The target is the large ribosomal subunit protein eL31 from the TACK group of archaea. Its site is a largely basic helical surface with adjoining strands and loops, and the binder is an antibody Fv with a heavy chain (HC) and a light chain (LC), each numbered sequentially. The structures and binding effects described here may be plausible, but all are predictions rather than measurements.

Target sequence: MSESEAIPERVYVIPLRKAYYVPRKKRANKAVRIIREFVQRHLHVSEVKIGSRLNEYVWSRNCEKPPRKVKVVVRKLDEETAEVDLASE

Starting Fv: VH: QVQLVQSGAEVKKPGSSVKVSCKASGGTISDYDVSWVRQAPGQGLEWMGWIYHLVDATNYAQKFQGRVIITADESSNTAYMELNSLKSEDTAVYYCAKEARERYGGGRTPLAGAFDIWGQGTMVTVSS VL: DIVLTQTPLSLPVSLGDQASISCRSSQSLLSSNGYSYLHWYLQKPGQSPKLLIYKVSNRASGVPDRFSGSGSGTDFTLKISRVEAEDLGVYFCSQEDYKNITTFGAGTKLELK

Predicted complex (target, then binder):
Amino acid sequence: MSESEAIPERVYVIPLRKAYYVPRKKRANKAVRIIREFVQRHLHVSEVKIGSRLNEYVWSRNCEKPPRKVKVVVRKLDEETAEVDLASE
Amino acid sequence: QVQLVQSGAEVKKPGSSVKVSCKASGGTISDYDVSWVRQAPGQGLEWMGWIYHLVDATNYAQKFQGRVIITADESSNTAYMELNSLKSEDTAVYYCAKEARERYGGGRTPLAGAFDIWGQGTMVTVSS
Amino acid sequence: DIVLTQTPLSLPVSLGDQASISCRSSQSLLSSNGYSYLHWYLQKPGQSPKLLIYKVSNRASGVPDRFSGSGSGTDFTLKISRVEAEDLGVYFCSQEDYKNITTFGAGTKLELK
């Protein structure tokens, strides 16, 4: 439960347009994969925990109509793990 | 074998723009994270920015923010760097380079910021 | 942006010498995962840079084992155990920071005495 001032949160706007390159029924899953891979590459981690608000937002309309972009907050939890969730407002 | 082949040398006037191309062969440009790096005569290497292929997102060095546009065109298998409002100090060789990947198990892991394949360079001369 | 300071800027050698090139960063490059995304390149005259070492100490494909990299935090070193003629040129260190911005050191010219 230690708090560190050296772990900055970061905000990204992640385009999800390429999720629409796959069949309609797979688009929400592709959107989640895009988000995960984006975070892995940018925070240099192998594991990404998708927050519940973000997951619900991506699936909110249905699996065929994920949002075209998403604003997220990302933070590193440990050496190999980051957490990403929907940014407030 | 992946190769990056760049467009030829250009001579430009101050205030104009240049667009340098970087065509992939032996691979698909849209699978690569492509960076652009320049080198003024007799000087070192200066990173300008990159395009992250997964989402076509770009990130630019602060010095070039607002003047540089990096794109990739899947249909022509070519990445581009456009530099606007040219000045004489923009005279340099411009390189495209792709980020290396490390094969591990059944996947590929990006080697963040390590460039394993470079184009041959494009000389851009800005003179009045 | 993270500044990489290379020393020396010029390193005259004789063939067969051991060479050592330093790269010092303005901020620690040790991330919480234990990796530093610090890399080394060689640029021979008239050529594009060539990746030699990635992530501090890993040799790129085809790079002879006389090249070794080491370091952590802010201090990194490239060593060449026995300099050969094909090793002459300018060596650059580079890094990718937490904002995914790449910067290069100014270069170290390895040249014959």

Residues labelled HC or LC belong to the binder, and all others to the target. At the start, HC CDR-H2 lies against P15, K18, I34, E37 and F38. HC E99 and LC E96 form salt bridges with R41, and the LC also contacts R10, H42 and H44.

The design bearing HC L to N at position 54 and LC N to W at position 100 is predicted to underperform the parent sequence by a wide margin. No reliable pose emerges. In the parent, HC L54 packs against I34 and E37, while LC N100 hydrogen bonds to the H42 backbone. Lost hydrophobic contact or crowding by tryptophan could be responsible.

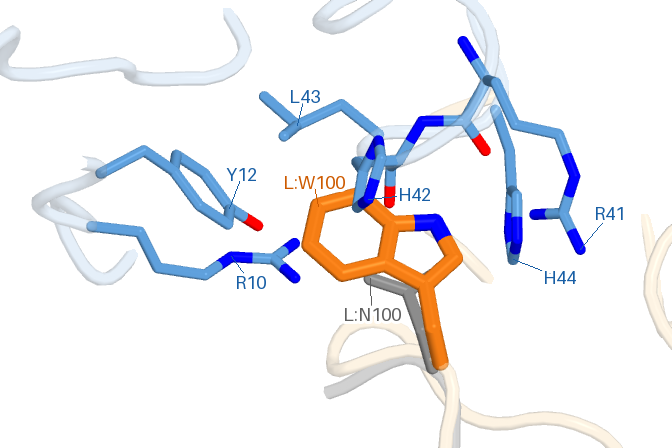
LC N to W at position 100, overlaid on the parent pose near R41, H42 and H44, with the old side chain gray, the new one orange and target residues blue. Here and below, any dashes link polar atoms that lie close in one sampled model; the discussion ignores those that don't recur across predictions.

HC H to D at position 53 with HC A to T at position 57 gives a better predicted binder. HC D53 keeps the backbone hydrogen bond to K18 and adds a salt bridge, while HC T57 grazes F38 and H42. The pose shifts, pairing HC D31 with R33 and HC D33 with R41 at the expense of several HC Y52 contacts. Better charge matching may explain the gain, and both mutations carry forward.

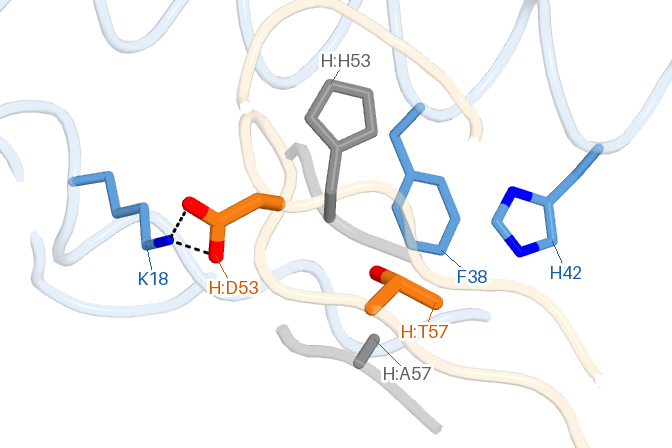
HC H to D at position 53 and A to T at position 57, with K18, F38 and H42.

Under HC D to E at positions 33 and 56 and LC N to Y at position 33, predicted affinity moves downward. The longer acids preserve the salt bridges to R41 and R17. The tyrosine trades a hydrogen bond to the H44 backbone for contacts with A6, I7, P8 and K76, and HC D53 loses its backbone bond to K18. Those lost bonds may outweigh the added packing.

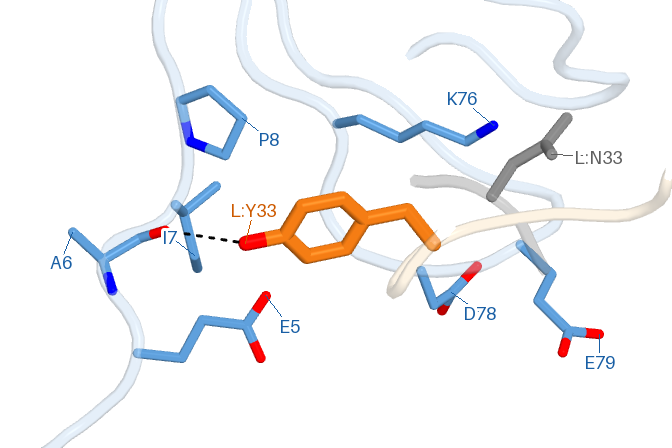
LC N to Y at position 33, with A6, I7, P8 and K76.

The design bearing HC R to Y at position 101 and LC D to N at position 97 falls far below the parent sequence in predicted binding. The CDR-H3 tyrosine makes no stable contact where arginine paired with E37, and LC position 97 remains marginal to H44. The lost charge pair is the likelier cause, even though HC R108 takes up E37.

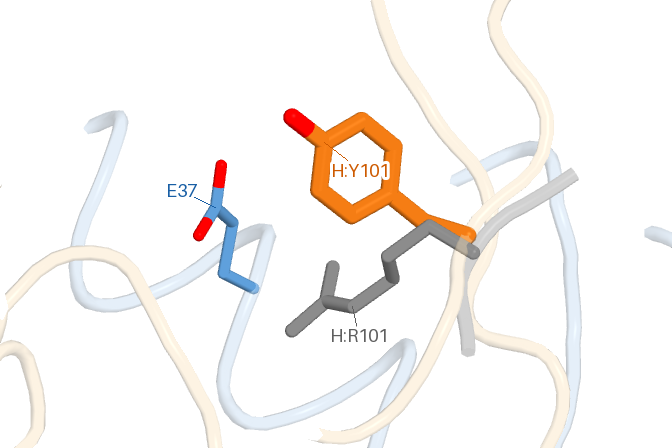
HC R to Y at position 101, with E37.

HC E to Y at position 99 with LC Y to H at position 35 yields a worse predicted binder. The salt bridge to R41 becomes a neutral hydrogen bond, and the CDR-L1 histidine fails to replace tyrosine's bond to E80. Either loss could matter.

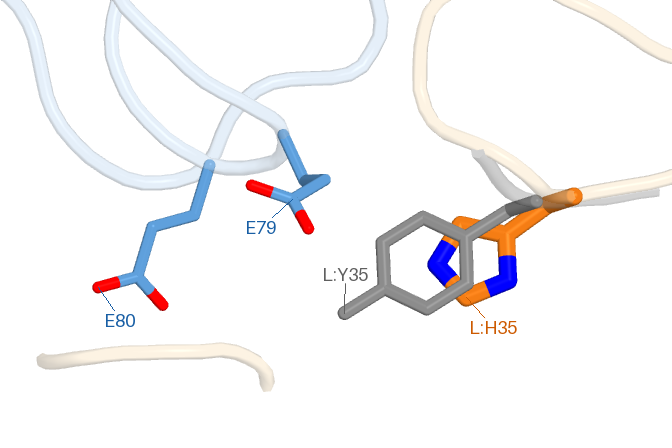
LC Y to H at position 35, with E79 and E80.

Under HC T to S at position 28 and HC V to I at position 55, computed affinity moves upward. HC position 28 has no stable contact in either form. Isoleucine meets I34, E37 and F38 as valine did, and its extra carbon may fill this largely hydrophobic patch better, although the contacts do not establish this. Both mutations are retained.

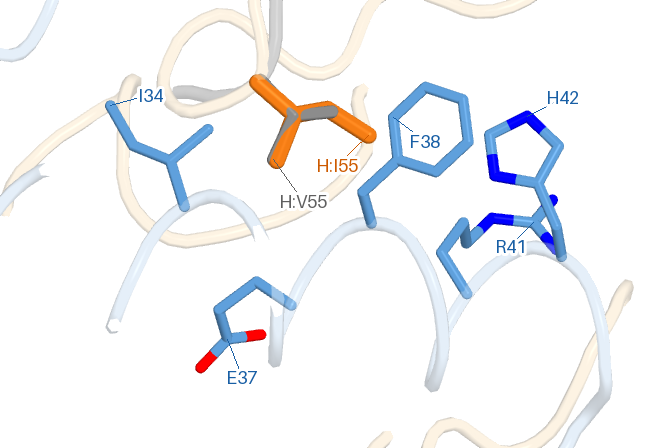
HC V to I at position 55, with I34, E37 and F38.

The design bearing HC D to T at position 33, HC E to R at position 102 and LC Y to V at position 37 is predicted to outperform the parent sequence. HC T33 hydrogen bonds to R41 in place of a salt bridge, and HC R102 gains a salt bridge to E80. LC V37 largely withdraws from H44, while LC Y35 packs against L43 and H44, and HC T109 bonds to the V45 backbone. No single mutation can be credited, and the set joins the parent sequence.

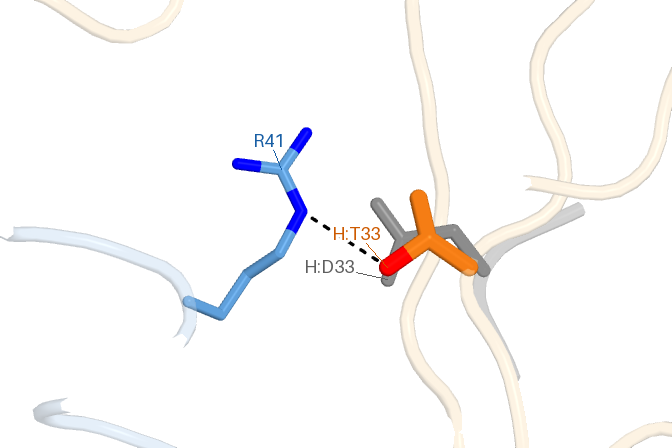
HC D to T at position 33, with R41.

HC Y to W at position 52, D to S at position 53 and A to L at position 112 produce a much worse predicted binder. Tryptophan loses tyrosine's hydrogen bond to E37, serine loses the K18 salt bridge, and leucine extends its packing from H44 to R41. HC T33 releases R41 and HC I55 leaves I34 and E37, suggesting that the added bulk unsettles neighbouring contacts.

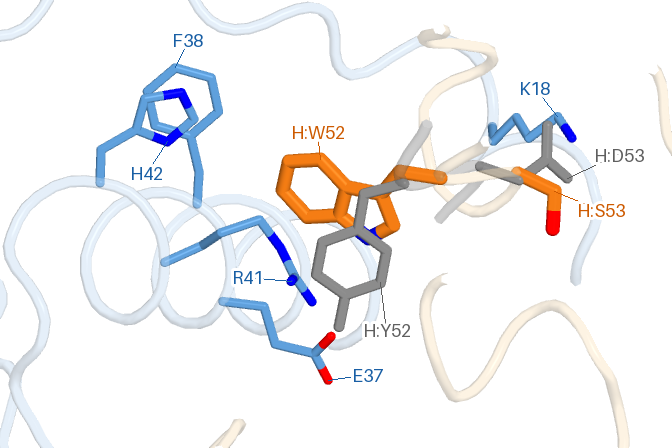
HC Y to W at position 52 and D to S at position 53, with K18, E37, F38 and R41.

Under HC G to E at position 113 and LC N to S at position 100, predicted affinity declines. Glutamate gains a hydrogen bond to H44, but the shorter serine gives up H42. The pose shifts, loosening CDR-H3 from Q40, V45 and S46 and bringing HC R101 near the like-charged R33, which together may account for the decline.

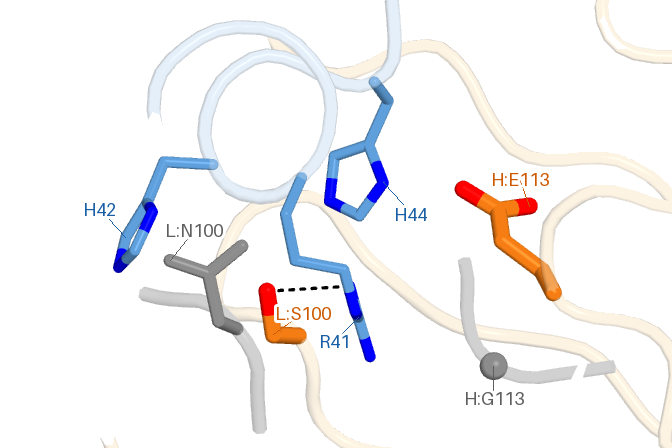
LC N to S at position 100 and HC G to E at position 113, with R41, H42 and H44.

The design bearing HC Y to L at position 104 and G to S at position 113 is expected to perform like the parent sequence, which stays in place. Leucine keeps the S46 packing and reaches E80, and serine hydrogen bonds to R41. These gains may offset the loss of the HC R102 salt bridge and the HC T109 bond to V45.

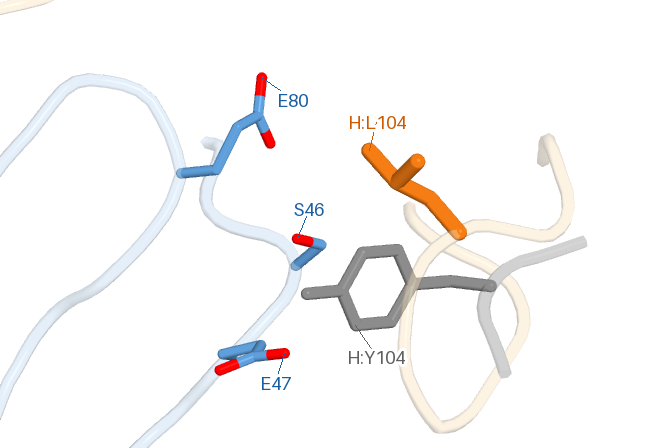
HC Y to L at position 104, with S46 and E80.

HC D to E at position 31, I to Y at position 55 and R to K at position 101 make a worse predicted binder. The salt bridges to R33 and E37 survive, but HC E31 now approaches E37 and HC K101 approaches R33, both potentially repulsive. Tyrosine also exchanges E37 packing for H42, so charge and shape may both contribute.

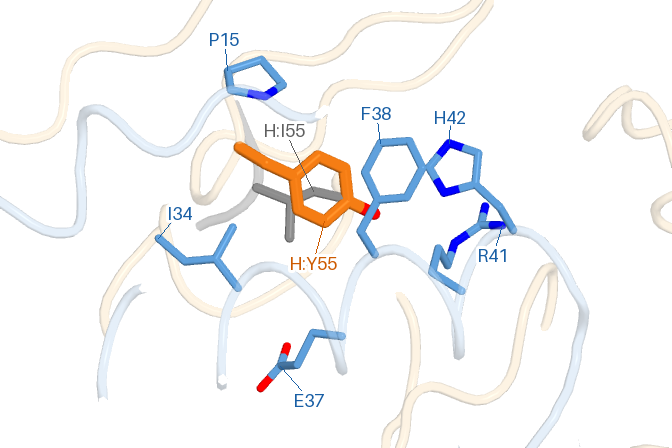
HC I to Y at position 55, with I34, E37, F38 and H42.

Under HC R to L at position 102 and LC E to T at position 96, modelled affinity falls. Leucine loses the E80 salt bridge, and the short, neutral threonine loses both the R41 salt bridge and the H44 hydrogen bond. The CDR-L3 change probably matters more, since the E80 bridge was lost earlier without a net penalty.

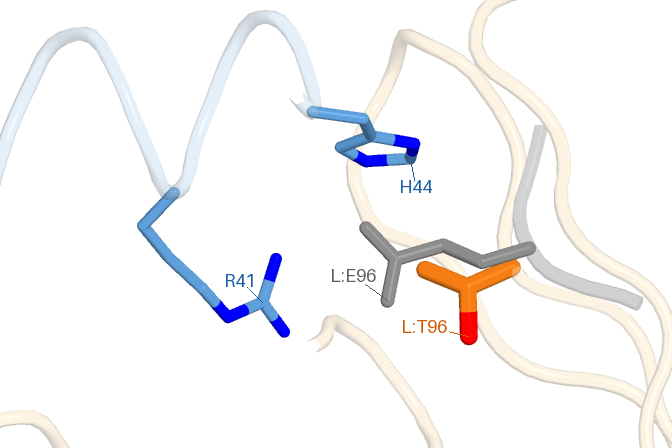
LC E to T at position 96, with R41 and H44.

The design bearing HC L to F at position 54 and LC N to L at position 33 roughly matches the parent sequence in predicted binding and is not adopted. Phenylalanine keeps the packing against R33, I34 and E37 and adds K30, while leucine trades a faint K76 contact for P8. HC position 54 appears to have room for a larger hydrophobic group.

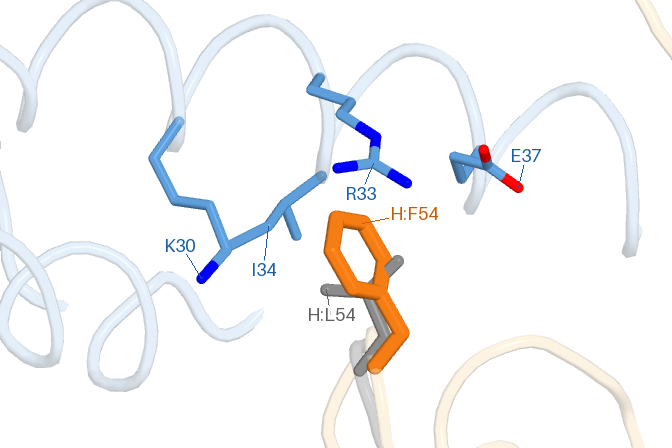
HC L to F at position 54, with K30, R33, I34 and E37.

HC D to E at position 31, Y to N at position 104 and T to N at position 109 bring essentially no change in predicted binding, and the parent sequence stands. HC E31 retains the R33 salt bridge and HC N109 still packs against S46, although HC N104 only brushes it. The V45 hydrogen bond and the HC R102 salt bridge disappear, suggesting that both are dispensable.

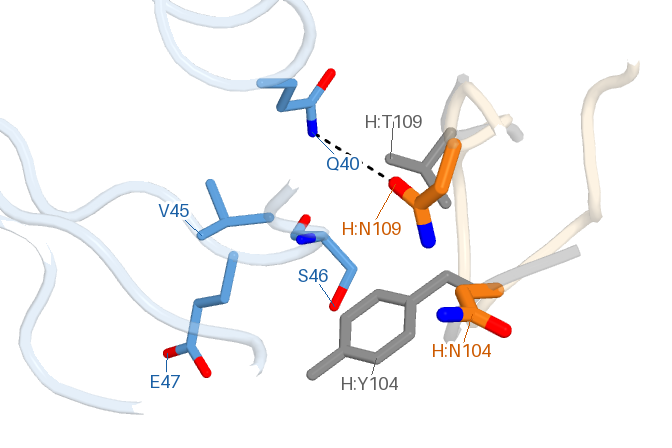
HC T to N at position 109 and Y to N at position 104, with V45 and S46.

Under HC I to P at position 55 and LC E to R at position 96, predicted affinity drops sharply. The complex cannot be modelled with confidence. Proline may distort CDR-H2 where isoleucine packed against the helix, and arginine would put a positive charge where glutamate paired with R41.

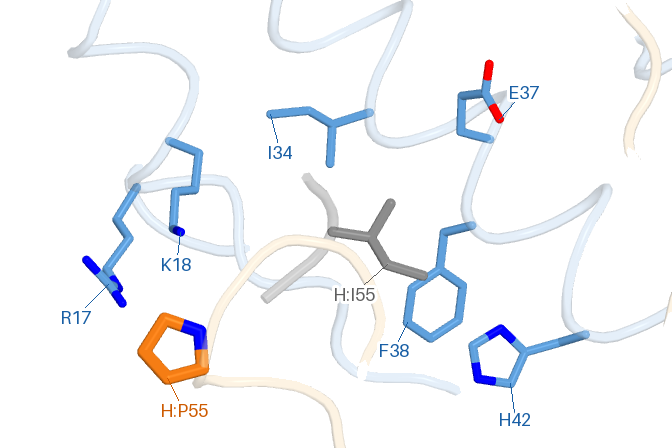
HC I to P at position 55, overlaid on the parent pose near I34, E37 and F38.

The design bearing HC W to Y at position 50 and I to Y at position 55 is predicted to underperform the parent sequence severely. HC Y50 only skims R41, against which tryptophan packed. HC Y55 adds hydrogen bonds to the target backbone, but HC Y52 and HC L54 lose contacts with E37. A bulky ring at HC position 55 may displace its neighbours, although this mutation is never tested alone.

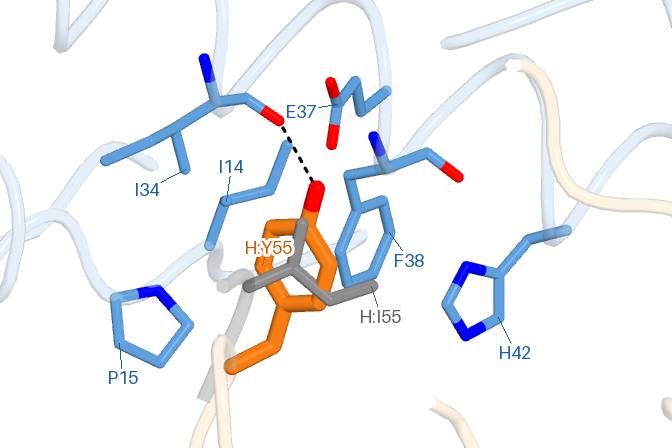
HC I to Y at position 55, with I34, E37 and F38.

HC D to Y at position 53 with LC E to L at position 96 gives a worse predicted binder. Tyrosine keeps the backbone bond to K18 and leucine still packs against H44, but the salt bridges to K18 and R41 and the H44 hydrogen bond are lost. HC D56 picks up K18, apparently without making up for the two acids removed.

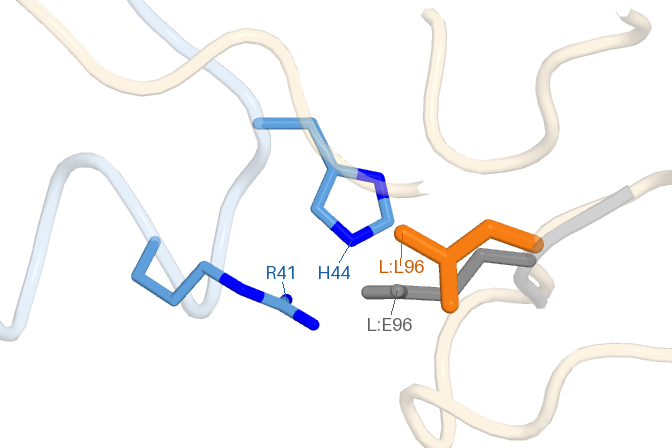
LC E to L at position 96, with R41 and H44.

The best design overall carries HC S28, T33, D53, I55, T57 and R102 with LC V37. It has a confidently modelled interface and is predicted to bind far better than the starting Fv.

Final Fv: VH: QVQLVQSGAEVKKPGSSVKVSCKASGGSISDYTVSWVRQAPGQGLEWMGWIYDLIDTTNYAQKFQGRVIITADESSNTAYMELNSLKSEDTAVYYCAKEARRRYGGGRTPLAGAFDIWGQGTMVTVSS VL: DIVLTQTPLSLPVSLGDQASISCRSSQSLLSSNGYSVLHWYLQKPGQSPKLLIYKVSNRASGVPDRFSGSGSGTDFTLKISRVEAEDLGVYFCSQEDYKNITTFGAGTKLELK

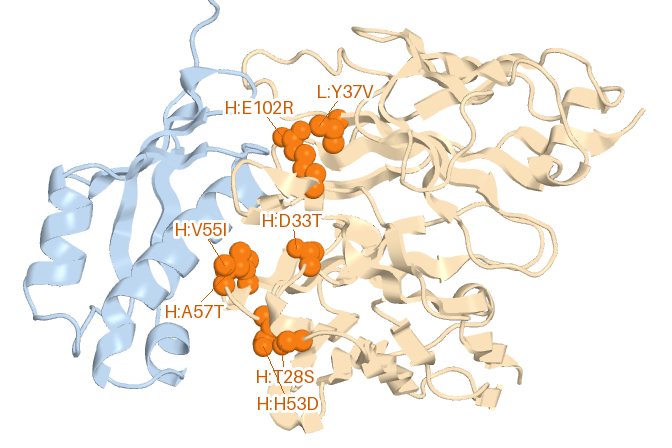
The final complex, with the target pale blue, the binder pale orange and side chains that differ from the start shown as orange spheres.

Because every design combines mutations, preferences at single positions remain inferences. The predictions favor an interface centred on R41, with acids at HC 99 and LC 96, tryptophan at HC 50 and a small hydrogen-bonding residue at HC 33. They also favor acids at HC 31, 53 and 56 facing R33, K18 and R17, and HC R101 and HC Y52 facing E37. The patch around I34 and F38 suits leucine or phenylalanine at HC 54 and isoleucine at HC 55, while LC N100 and LC Y35 cover H42 to H44. HC 104, HC 109 and the contact with E80 appear more tolerant.

The predictions argue against removing the charge at HC 53, 99 or 101 or LC 96, placing tyrosine or proline at HC 55, replacing LC N100, and crowding like charges around R33 and E37. Added contacts generally do not help when they come at the cost of these core interactions.